The target is a HicA family toxin from Anaerolineae, part of a type II toxin-antitoxin system, and the sequence used here may be just one domain of it. The binder is a 120-residue nanobody.

Target sequence: MQRVKPRALVRALEKAGFVQQAQRGSHLRLWREADHCLVIVPLHQGRDIPTGTLRSILRDAHISPDEFAALLQK

Starting nanobody: EVQLVESGGGLVQAGGSLRLSCAASGFISSSSINYWYRQAPGKEREWVAAIYPNGFTLYADSVKGRFTISRDNSKNTVYLQMNSLKPEDTAVYYCNVKERDRDGRYQPYWGQGTQVTVSS

In silico complex, binder last:
Amino acid sequence: MQRVKPRALVRALEKAGFVQQAQRGSHLRLWREADHCLVIVPLHQGRDIPTGTLRSILRDAHISPDEFAALLQK
Amino acid sequence: EVQLVESGGGLVQAGGSLRLSCAASGFISSSSINYWYRQAPGKEREWVAAIYPNGFTLYADSVKGRFTISRDNSKNTVYLQMNSLKPEDTAVYYCNVKERDRDGRYQPYWGQGTQVTVSS
């Protein structure tokens, strides 16, 4: 799993059914109705999402690495 | 509780086509996400396709352009149209539904699988 910028992660999550709910400071909350899943994405400008944080978000969202790779493609 | 039953598998020659069905025995909400996975002997289960609530479809690179996932909500059924089949597509195909349970938590629903065998 490689480096991912916050905007790319948010776009991939939206394709996977997440809807942006609220932003508080540098953290964006997204919600998916299918499984009532909440994820929080740090929006630190110019920085990649920490690998551990990305893994936690994808695991909580039940998004496999292969599905995520496909969601990242334009 | 939702139960999923795959059908439509079989033996087909390379270059042929098959259409798999995944029928649900319970209600699947319009917000659910539907997947197809496959597992060849001795390999890990791999993701094949997804269809999301807004109708967006997504495919693994190995099947893109050859497979089409679709959904018929009136029949509570998800399909996988497989064209231009290759021996490499030989596997047990599983459908999977991402749906919340009564507690509002993710509950993976899996079918028992249907065998697809592609001969040269």
């Amino acid at each position: 799993m490689q480096r991912v910028k916050p905007r790319a992660l948010v776009r991939a999550l939206e394709k996977a059914g997440f809807v942006q709910q609220a932003q508080r400071g540098s953290h964006l909350r997204l919600w998916r109705e299918a499984d009532h899943c909440l994820v929080i994405v740090p929006l630190h400008q110019g920085r990649d999402i920490p690998t551990g944080t990305l893994r936690s978000i994808l695991r909580d969202a039940h998004i496999s690495p292969d599905e995520f790779a496909a969601l990242l493609q334009k | 509780e939702v139960q999923l039953v795959e059908s439509g598998g079989g033996l087909v020659q390379a270059g042929g086509s098959l259409r798999l069905s995944c029928a649900a025995s319970g209600f699947i909400s319009s917000s659910s996400i539907n997947y197809w996975y496959r597992q060849a002997p001795g390999k890990e289960r791999e993701w094949v396709a997804a269809i999301y609530p807004n109708g967006f479809t997504l495919y693994a690179d190995s099947v893109k352009g050859r497979f089409t996932i679709s959904r018929d909500n009136s029949k509570n059924t998800v399909y996988l149209q497989m064209n231009s089949l290759k021996p490499e597509d030989t596997a047990v195909y599983y459908c999977n539904v991402k749906e919340r349970d009564r507690d509002g938590r993710y509950q993976p629903y899996w079918g028992q699988g249907t065998q697809v065998t592609v001969s040269s």

The site has a helical side, including target Lys15, Ala16, Asp66, Glu67, Ala70 and Leu71, and a strand-and-loop side, including target Arg32 through His36 and His62. The starting nanobody meets the helices with Tyr35, Trp47 and CDR2, and the other side with Ile33 and CDR3. Numbering is sequential along each chain and follows no antibody scheme.

All structures here are predicted, and every binding outcome is computed from them rather than measured. Each variant is made from and compared with the parent sequence, meaning the best design so far.

## Variant 1: F56Q

Predicted binding after F56Q is greatly reduced. In the parent sequence, Phe56 of CDR2 packs against target Lys15, while the variant has no reliable bound pose. A flat ring suits the hydrocarbon stem of a lysine, and flexible, polar glutamine probably makes a poor substitute.

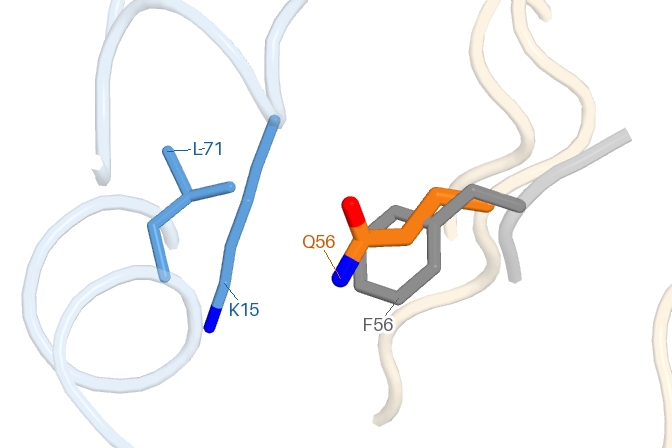
F56Q beside target Lys15 and Leu71, with the old side chain in gray, the new one in orange and target residues in blue. Here and below, any dashes link polar atoms that lie close in one sampled model; some don't hold up in repeat predictions, and the text doesn't count them.

## Variant 2: F56H and K98R

Following F56H and K98R, the nanobody is expected to bind less tightly. Lys98 in CDR3 rests against target His62 and hydrogen bonds to its backbone, close to the like charge of target Arg32. The swaps keep a ring at 56 and a positive charge at 98, yet the complex cannot be modelled with confidence. Neither can be blamed individually.

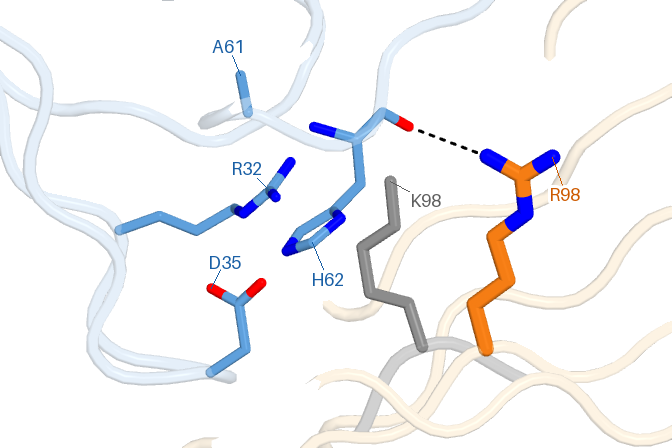
K98R with target Arg32, Asp35, Ala61 and His62.

## Variant 3: Y52W and G104Q

Modelling Y52W with G104Q suggests much poorer binding. Tyr52 in CDR2 lies against target Ala16 and hydrogen bonds to target Glu67, while Gly104 in CDR3 only grazes target Asp35 and His36. No dependable pose emerges. Tryptophan adds bulk and lacks the hydroxyl, and replacing glycine may restrict the loop, so either swap could be responsible.

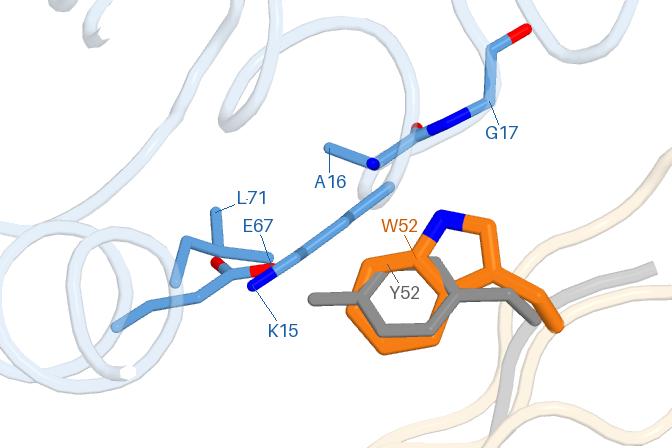
Y52W laid onto the parent's pose, with target Lys15, Ala16, Gly17, Glu67 and Leu71.

## Variant 4: K98S and R100L

The variant with K98S and R100L is predicted to be far inferior to the parent sequence. Besides the contacts of Lys98 with target His62, the parent has Arg100 lying along target Asp35 and His36, with hydrogen bonds to His36 and the backbone of target Ala34. The variant's placement is uncertain. Removing two positive charges from CDR3 may be costly near that aspartate, though their effects cannot be separated.

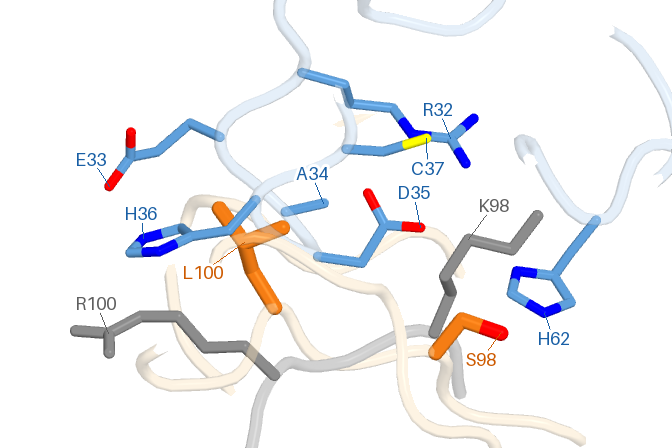
K98S and R100L laid onto the parent's pose, with target Arg32 through Cys37 and His62.

## Variant 5: K98H

Computed binding after K98H is reduced, and again there is no trustworthy pose. Histidine is shorter than lysine and mostly neutral, so it may fail to reproduce the hydrogen bond to the backbone of target His62. Any relief from having less positive charge near target Arg32 does not appear to compensate.

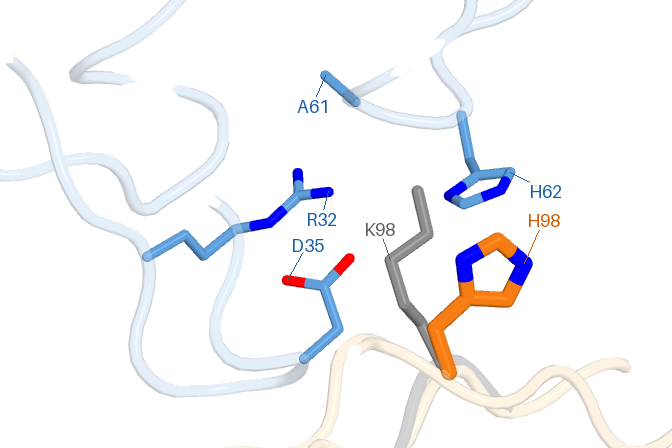
K98H laid onto the parent's pose, with target Arg32, Asp35, Ala61 and His62.

## Variant 6: S31N and L58A

With S31N and L58A, the nanobody is predicted to bind more tightly. In CDR1, Asn31 sits against target Ala34, which serine only brushed. In CDR2, Ala58 gives up leucine's packing on target Ala70 and Leu71, retaining only a light touch on Ala70. Meanwhile binder Phe56 reaches target Leu71, and binder Asp61 hydrogen bonds to target Gln73.

The smaller side chain may let CDR2 settle against the helix, but this pair does not show which swap helps. Both enter the parent sequence.

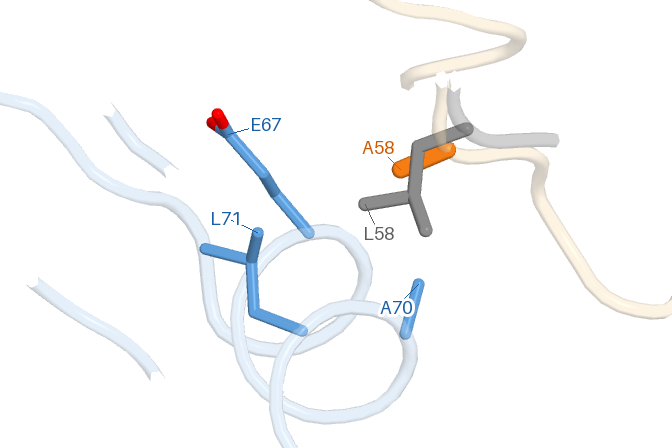
L58A with target Glu67, Ala70 and Leu71.

## Variant 7: K98R

Modelling K98R alone on the updated parent suggests better binding, and the swap is kept. Like lysine, Arg98 packs against target His62 near target Arg32, but its hydrogen bond now goes to the histidine's side chain instead of its backbone. Arginine's longer reach and extra donors plausibly fit this spot better. In variant 2, the same swap had a different parent and came with F56H.

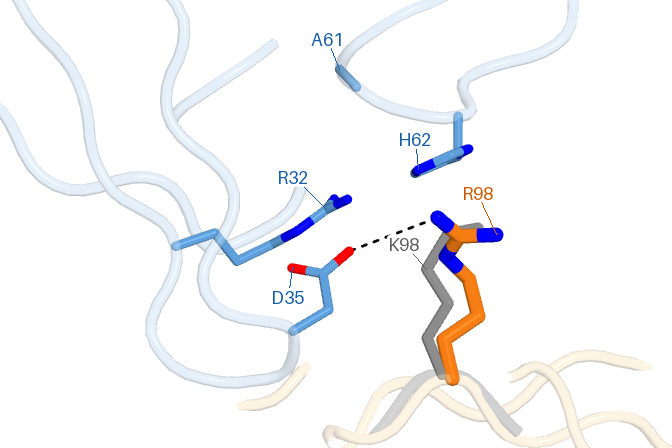
K98R with target Arg32, Asp35, Ala61 and His62.

## Variant 8: N34W and P108E

Set against the parent sequence, the variant with N34W and P108E has inferior predicted binding. Neither position 34 in CDR1 nor 108 in CDR3 touches the target consistently, before or after. Binder Tyr52 does lose its packing on target Lys15. An indirect change in loop shape is possible, but the contacts give no clear cause.

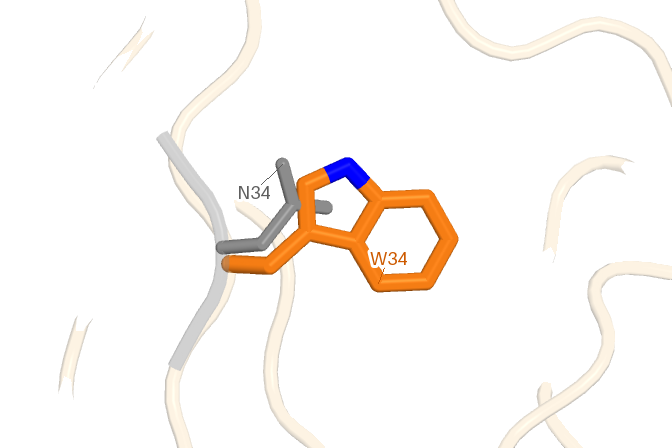
N34W, with no target residue close enough to draw.

## Variant 9: Y52H

Predicted binding after Y52H falls sharply. In this parent, Tyr52 packs against target Lys15, Ala16 and Leu71 and hydrogen bonds to target Glu67. The histidine variant finds no convincing pose. Its smaller ring probably cannot both cover that surface and reach the glutamate.

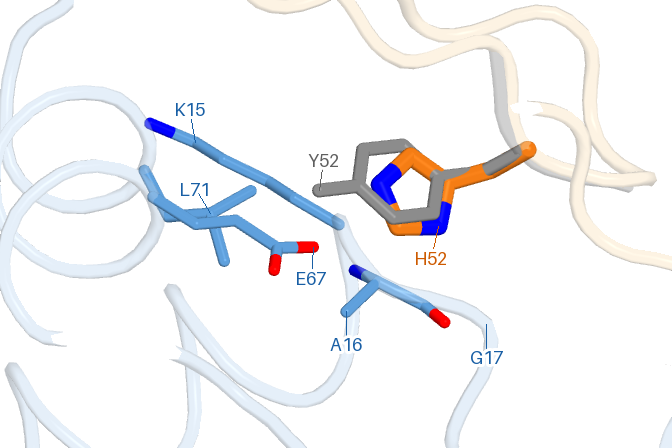
Y52H laid onto the parent's pose, with target Lys15, Ala16, Gly17, Glu67 and Leu71.

## Variant 10: Y59F

Following Y59F, the nanobody is expected to bind about as tightly as the parent sequence. Either ring at this CDR2 position only skims target Ala70, so the hydroxyl seems to contribute little to the interface. Tyr59 stays.

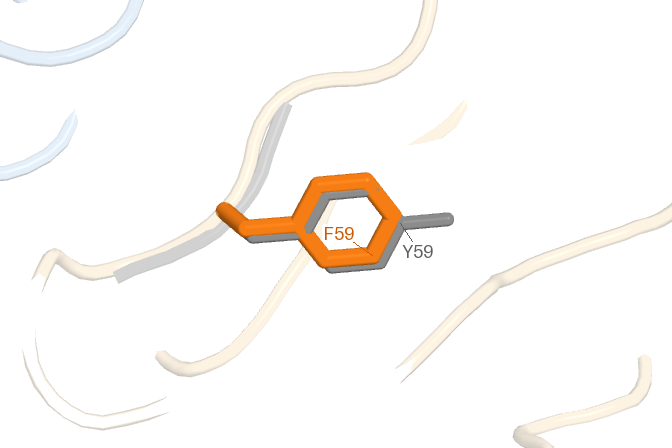
Y59F, with no target residue close enough to draw.

## Variant 11: Y52L

Modelling Y52L points to much poorer binding, with no reliable placement on the target. Leucine is hydrophobic but shorter than tyrosine, and its side chain cannot hydrogen bond to target Glu67. Together with the histidine and tryptophan variants, this suggests that the position depends on tyrosine's particular combination of ring size and hydroxyl.

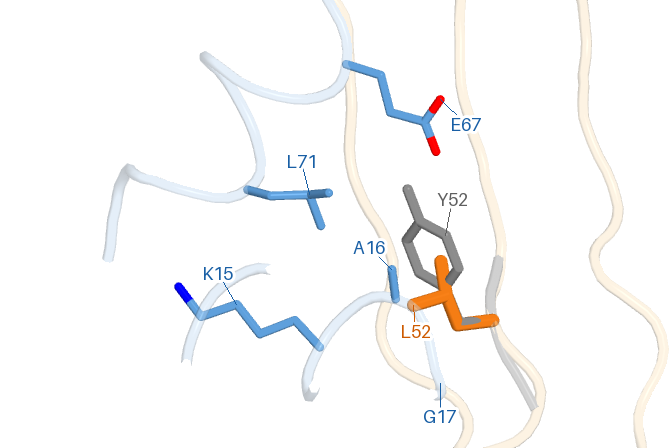
Y52L laid onto the parent's pose, with target Lys15, Ala16, Gly17, Glu67 and Leu71.

## Variant 12: R98E

The R98E variant is computed to bind far more weakly than the parent sequence, and its pose is unresolved. Reversing the charge might seem a way to attract target Arg32. However, glutamate cannot donate arginine's hydrogen bond to target His62, and it brings a negative charge near target Asp35. Those costs likely outweigh any attraction.

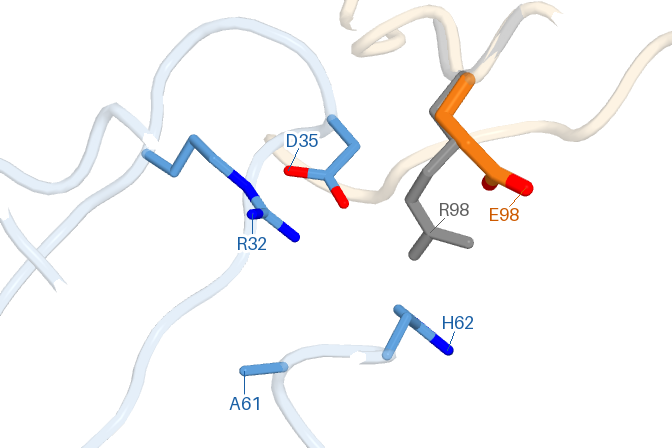
R98E laid onto the parent's pose, with target Arg32, Asp35, Ala61 and His62.

## Variant 13: Y35F

Predicted binding after Y35F is much reduced. Tyr35 in CDR1 packs against target Glu67 and hydrogen bonds to it, whereas phenylalanine hardly reaches it. Binder Arg98 gains a bond to the backbone of target His62, without making up the loss. Since only a hydroxyl is removed, the glutamate appears to need a polar partner here.

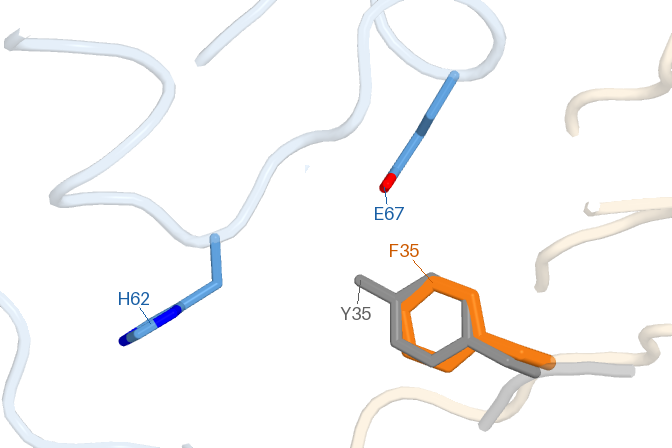
Y35F with target His62 and Glu67.

## Variant 14: N31H and F56Y

With N31H and F56Y, the nanobody is expected to bind about as well as before. His31 rests on target Glu33, as Asn31 does in this parent, and Tyr56 keeps phenylalanine's packing on target Lys15 and Leu71. Binder Arg98 adds a hydrogen bond to the backbone of target His62. The largely preserved contacts fit the outcome, and neither swap is carried forward.

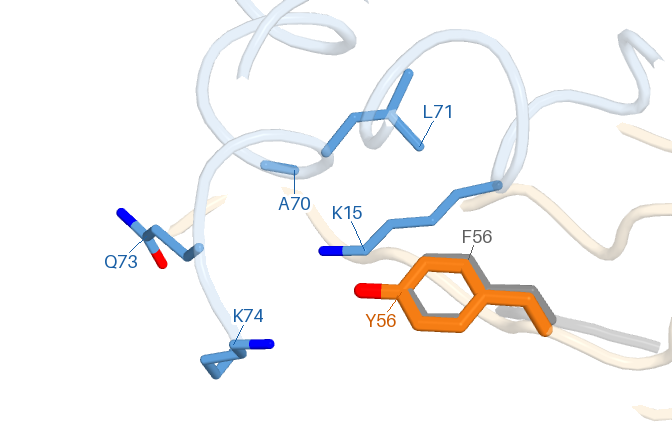
F56Y with target Lys15, Ala70, Leu71, Gln73 and Lys74.

## Variant 15: N31S

Modelling N31S suggests better binding, so the starting serine returns to the parent sequence. Asn31 packs on target Glu33, while Ser31 merely grazes target Ala34. In CDR3, Tyr106 gains contact with target His36 as Arg100 loses it. These shifts do not clearly explain the gain, but the result hints that L58A was the useful swap in variant 6.

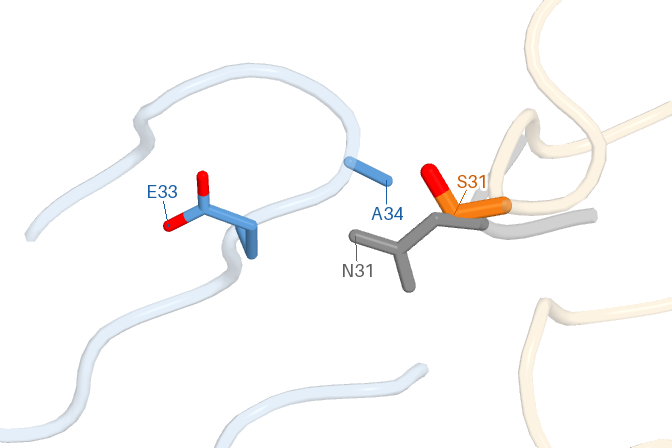
N31S with target Glu33 and Ala34.

## Variant 16: F56K and Y106P

The variant with F56K and Y106P is predicted to be inferior to the parent sequence. Lys56 still meets target Lys15, now a like charge, but loses target Leu71. Pro106 keeps only a faint contact with target Asp35, where tyrosine covered both Asp35 and His36. Binder Asn54 loses a hydrogen bond to the backbone of target Glu14, and binder Glu46 comes near the like-charged target Asp66.

Binder Arg100 regains hydrogen bonds to target Ala34 and His36, apparently too little to offset this. Losing either aromatic ring could account for the decline.

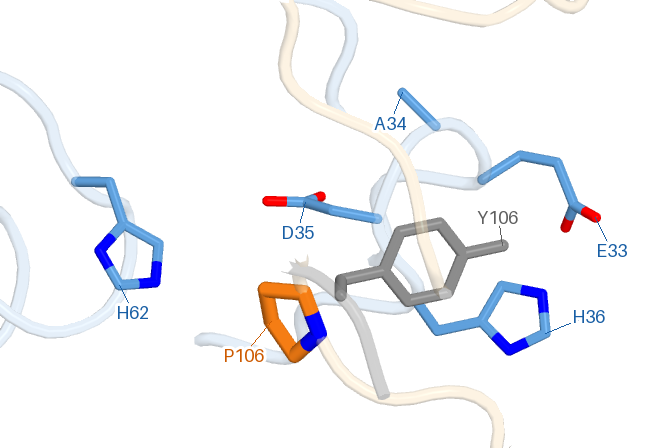
Y106P with target Glu33, Ala34, Asp35, His36 and His62.

## Variant 17: Y35R

Predicted binding after Y35R is improved, and the swap is kept. Arg35 still packs against target Glu67, replaces tyrosine's hydrogen bond with a salt bridge, and also bonds to the backbone of target His62. Binder Tyr52 gains packing on target Glu67, and binder Tyr106 on target Ala34. The stronger polar pairing seems to outweigh having target Arg32 nearby, consistent with the cost of a nonpolar ring in Y35F.

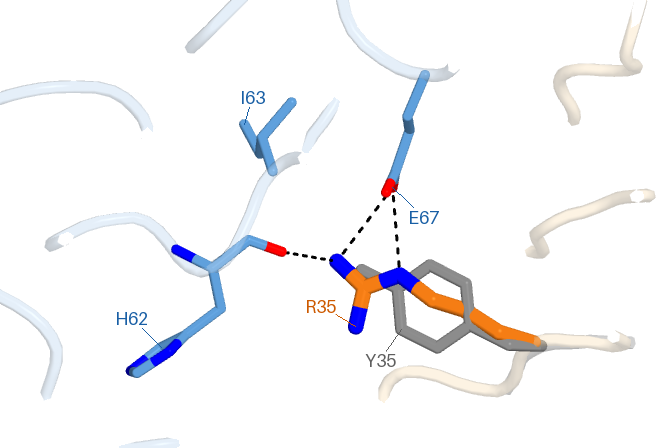
Y35R with target His62, Ile63 and Glu67.

## Variant 18: F56H

Following F56H, the nanobody is expected to bind about as tightly as the parent sequence, which keeps Phe56. Histidine stays against target Lys15 but loses target Leu71, and binder Tyr52 no longer packs on target Glu67. A flat ring against the lysine may be enough in this parent, although the same swap was part of the weaker variant 2.

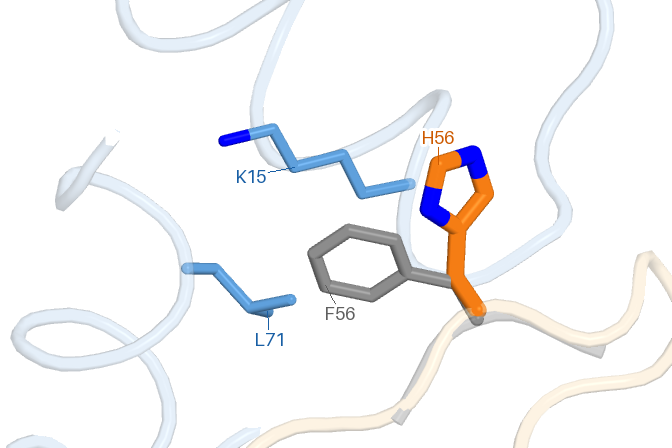
F56H with target Lys15 and Leu71.

## Variant 19: R100V

Modelling R100V suggests much poorer binding. Arg100 has no persistent target contact in this parent, while valine packs against target Asp35 and His36. However, binder Tyr106 loses target Ala34 and His36, and binder Arg35 loses its packing on target Glu67. Valine may displace more useful contacts, and it removes a positive charge near an acidic loop. The swap is not kept.

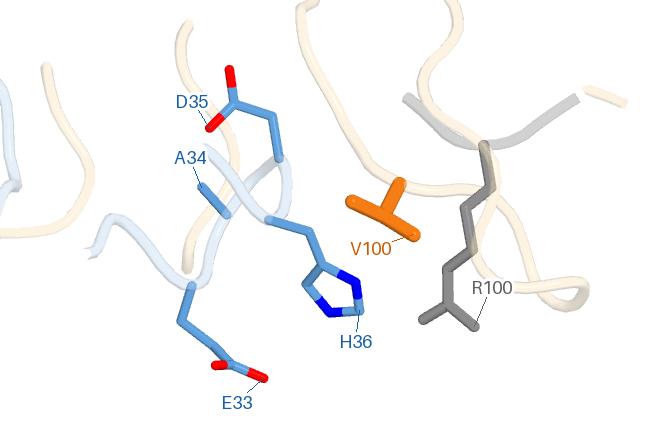
R100V with target Glu33, Ala34, Asp35 and His36.

## The best design

The best design overall is variant 17, which differs from the start by Y35R, L58A and K98R. Its predicted binding is far better than the starting nanobody's, and its interface is modelled with confidence.

Final sequence: EVQLVESGGGLVQAGGSLRLSCAASGFISSSSINRWYRQAPGKEREWVAAIYPNGFTAYADSVKGRFTISRDNSKNTVYLQMNSLKPEDTAVYYCNVRERDRDGRYQPYWGQGTQVTVSS

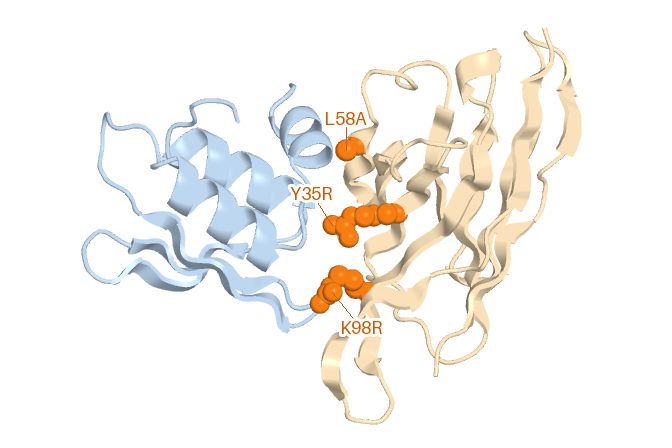
The final complex, with the target in pale blue, the binder in pale orange and side chains that differ from the start as orange spheres.

## What the target wants

The predictions favor long, positively charged hydrogen-bond donors at binder positions 35 and 98. In the final model, Arg35 forms a salt bridge with target Glu67 and Arg98 forms one with target Asp35. Both also hydrogen bond to target His62, and both tolerate the nearby target Arg32.

On the helical side, they favor tyrosine at binder position 52, against target Ala16, Glu67 and Leu71, and an aromatic ring at 56, against target Lys15. Small alanine at 58 probably helps, though it is never tested alone. Binder Trp47 and Asn54 add contacts here, while Ile33, Pro53 and Tyr106 cover the strand-and-loop side. Of these five, only Tyr106 is varied, and only within a pair. Serine is preferred to asparagine at binder position 31.

The predictions argue against replacing Tyr52, or giving the binder a nonpolar ring at 35, glutamine at 56, a shorter or acidic side chain at 98, or an aliphatic residue in place of Arg100. They favor keeping polar partners for target Glu67 and His62 over simply adding packing.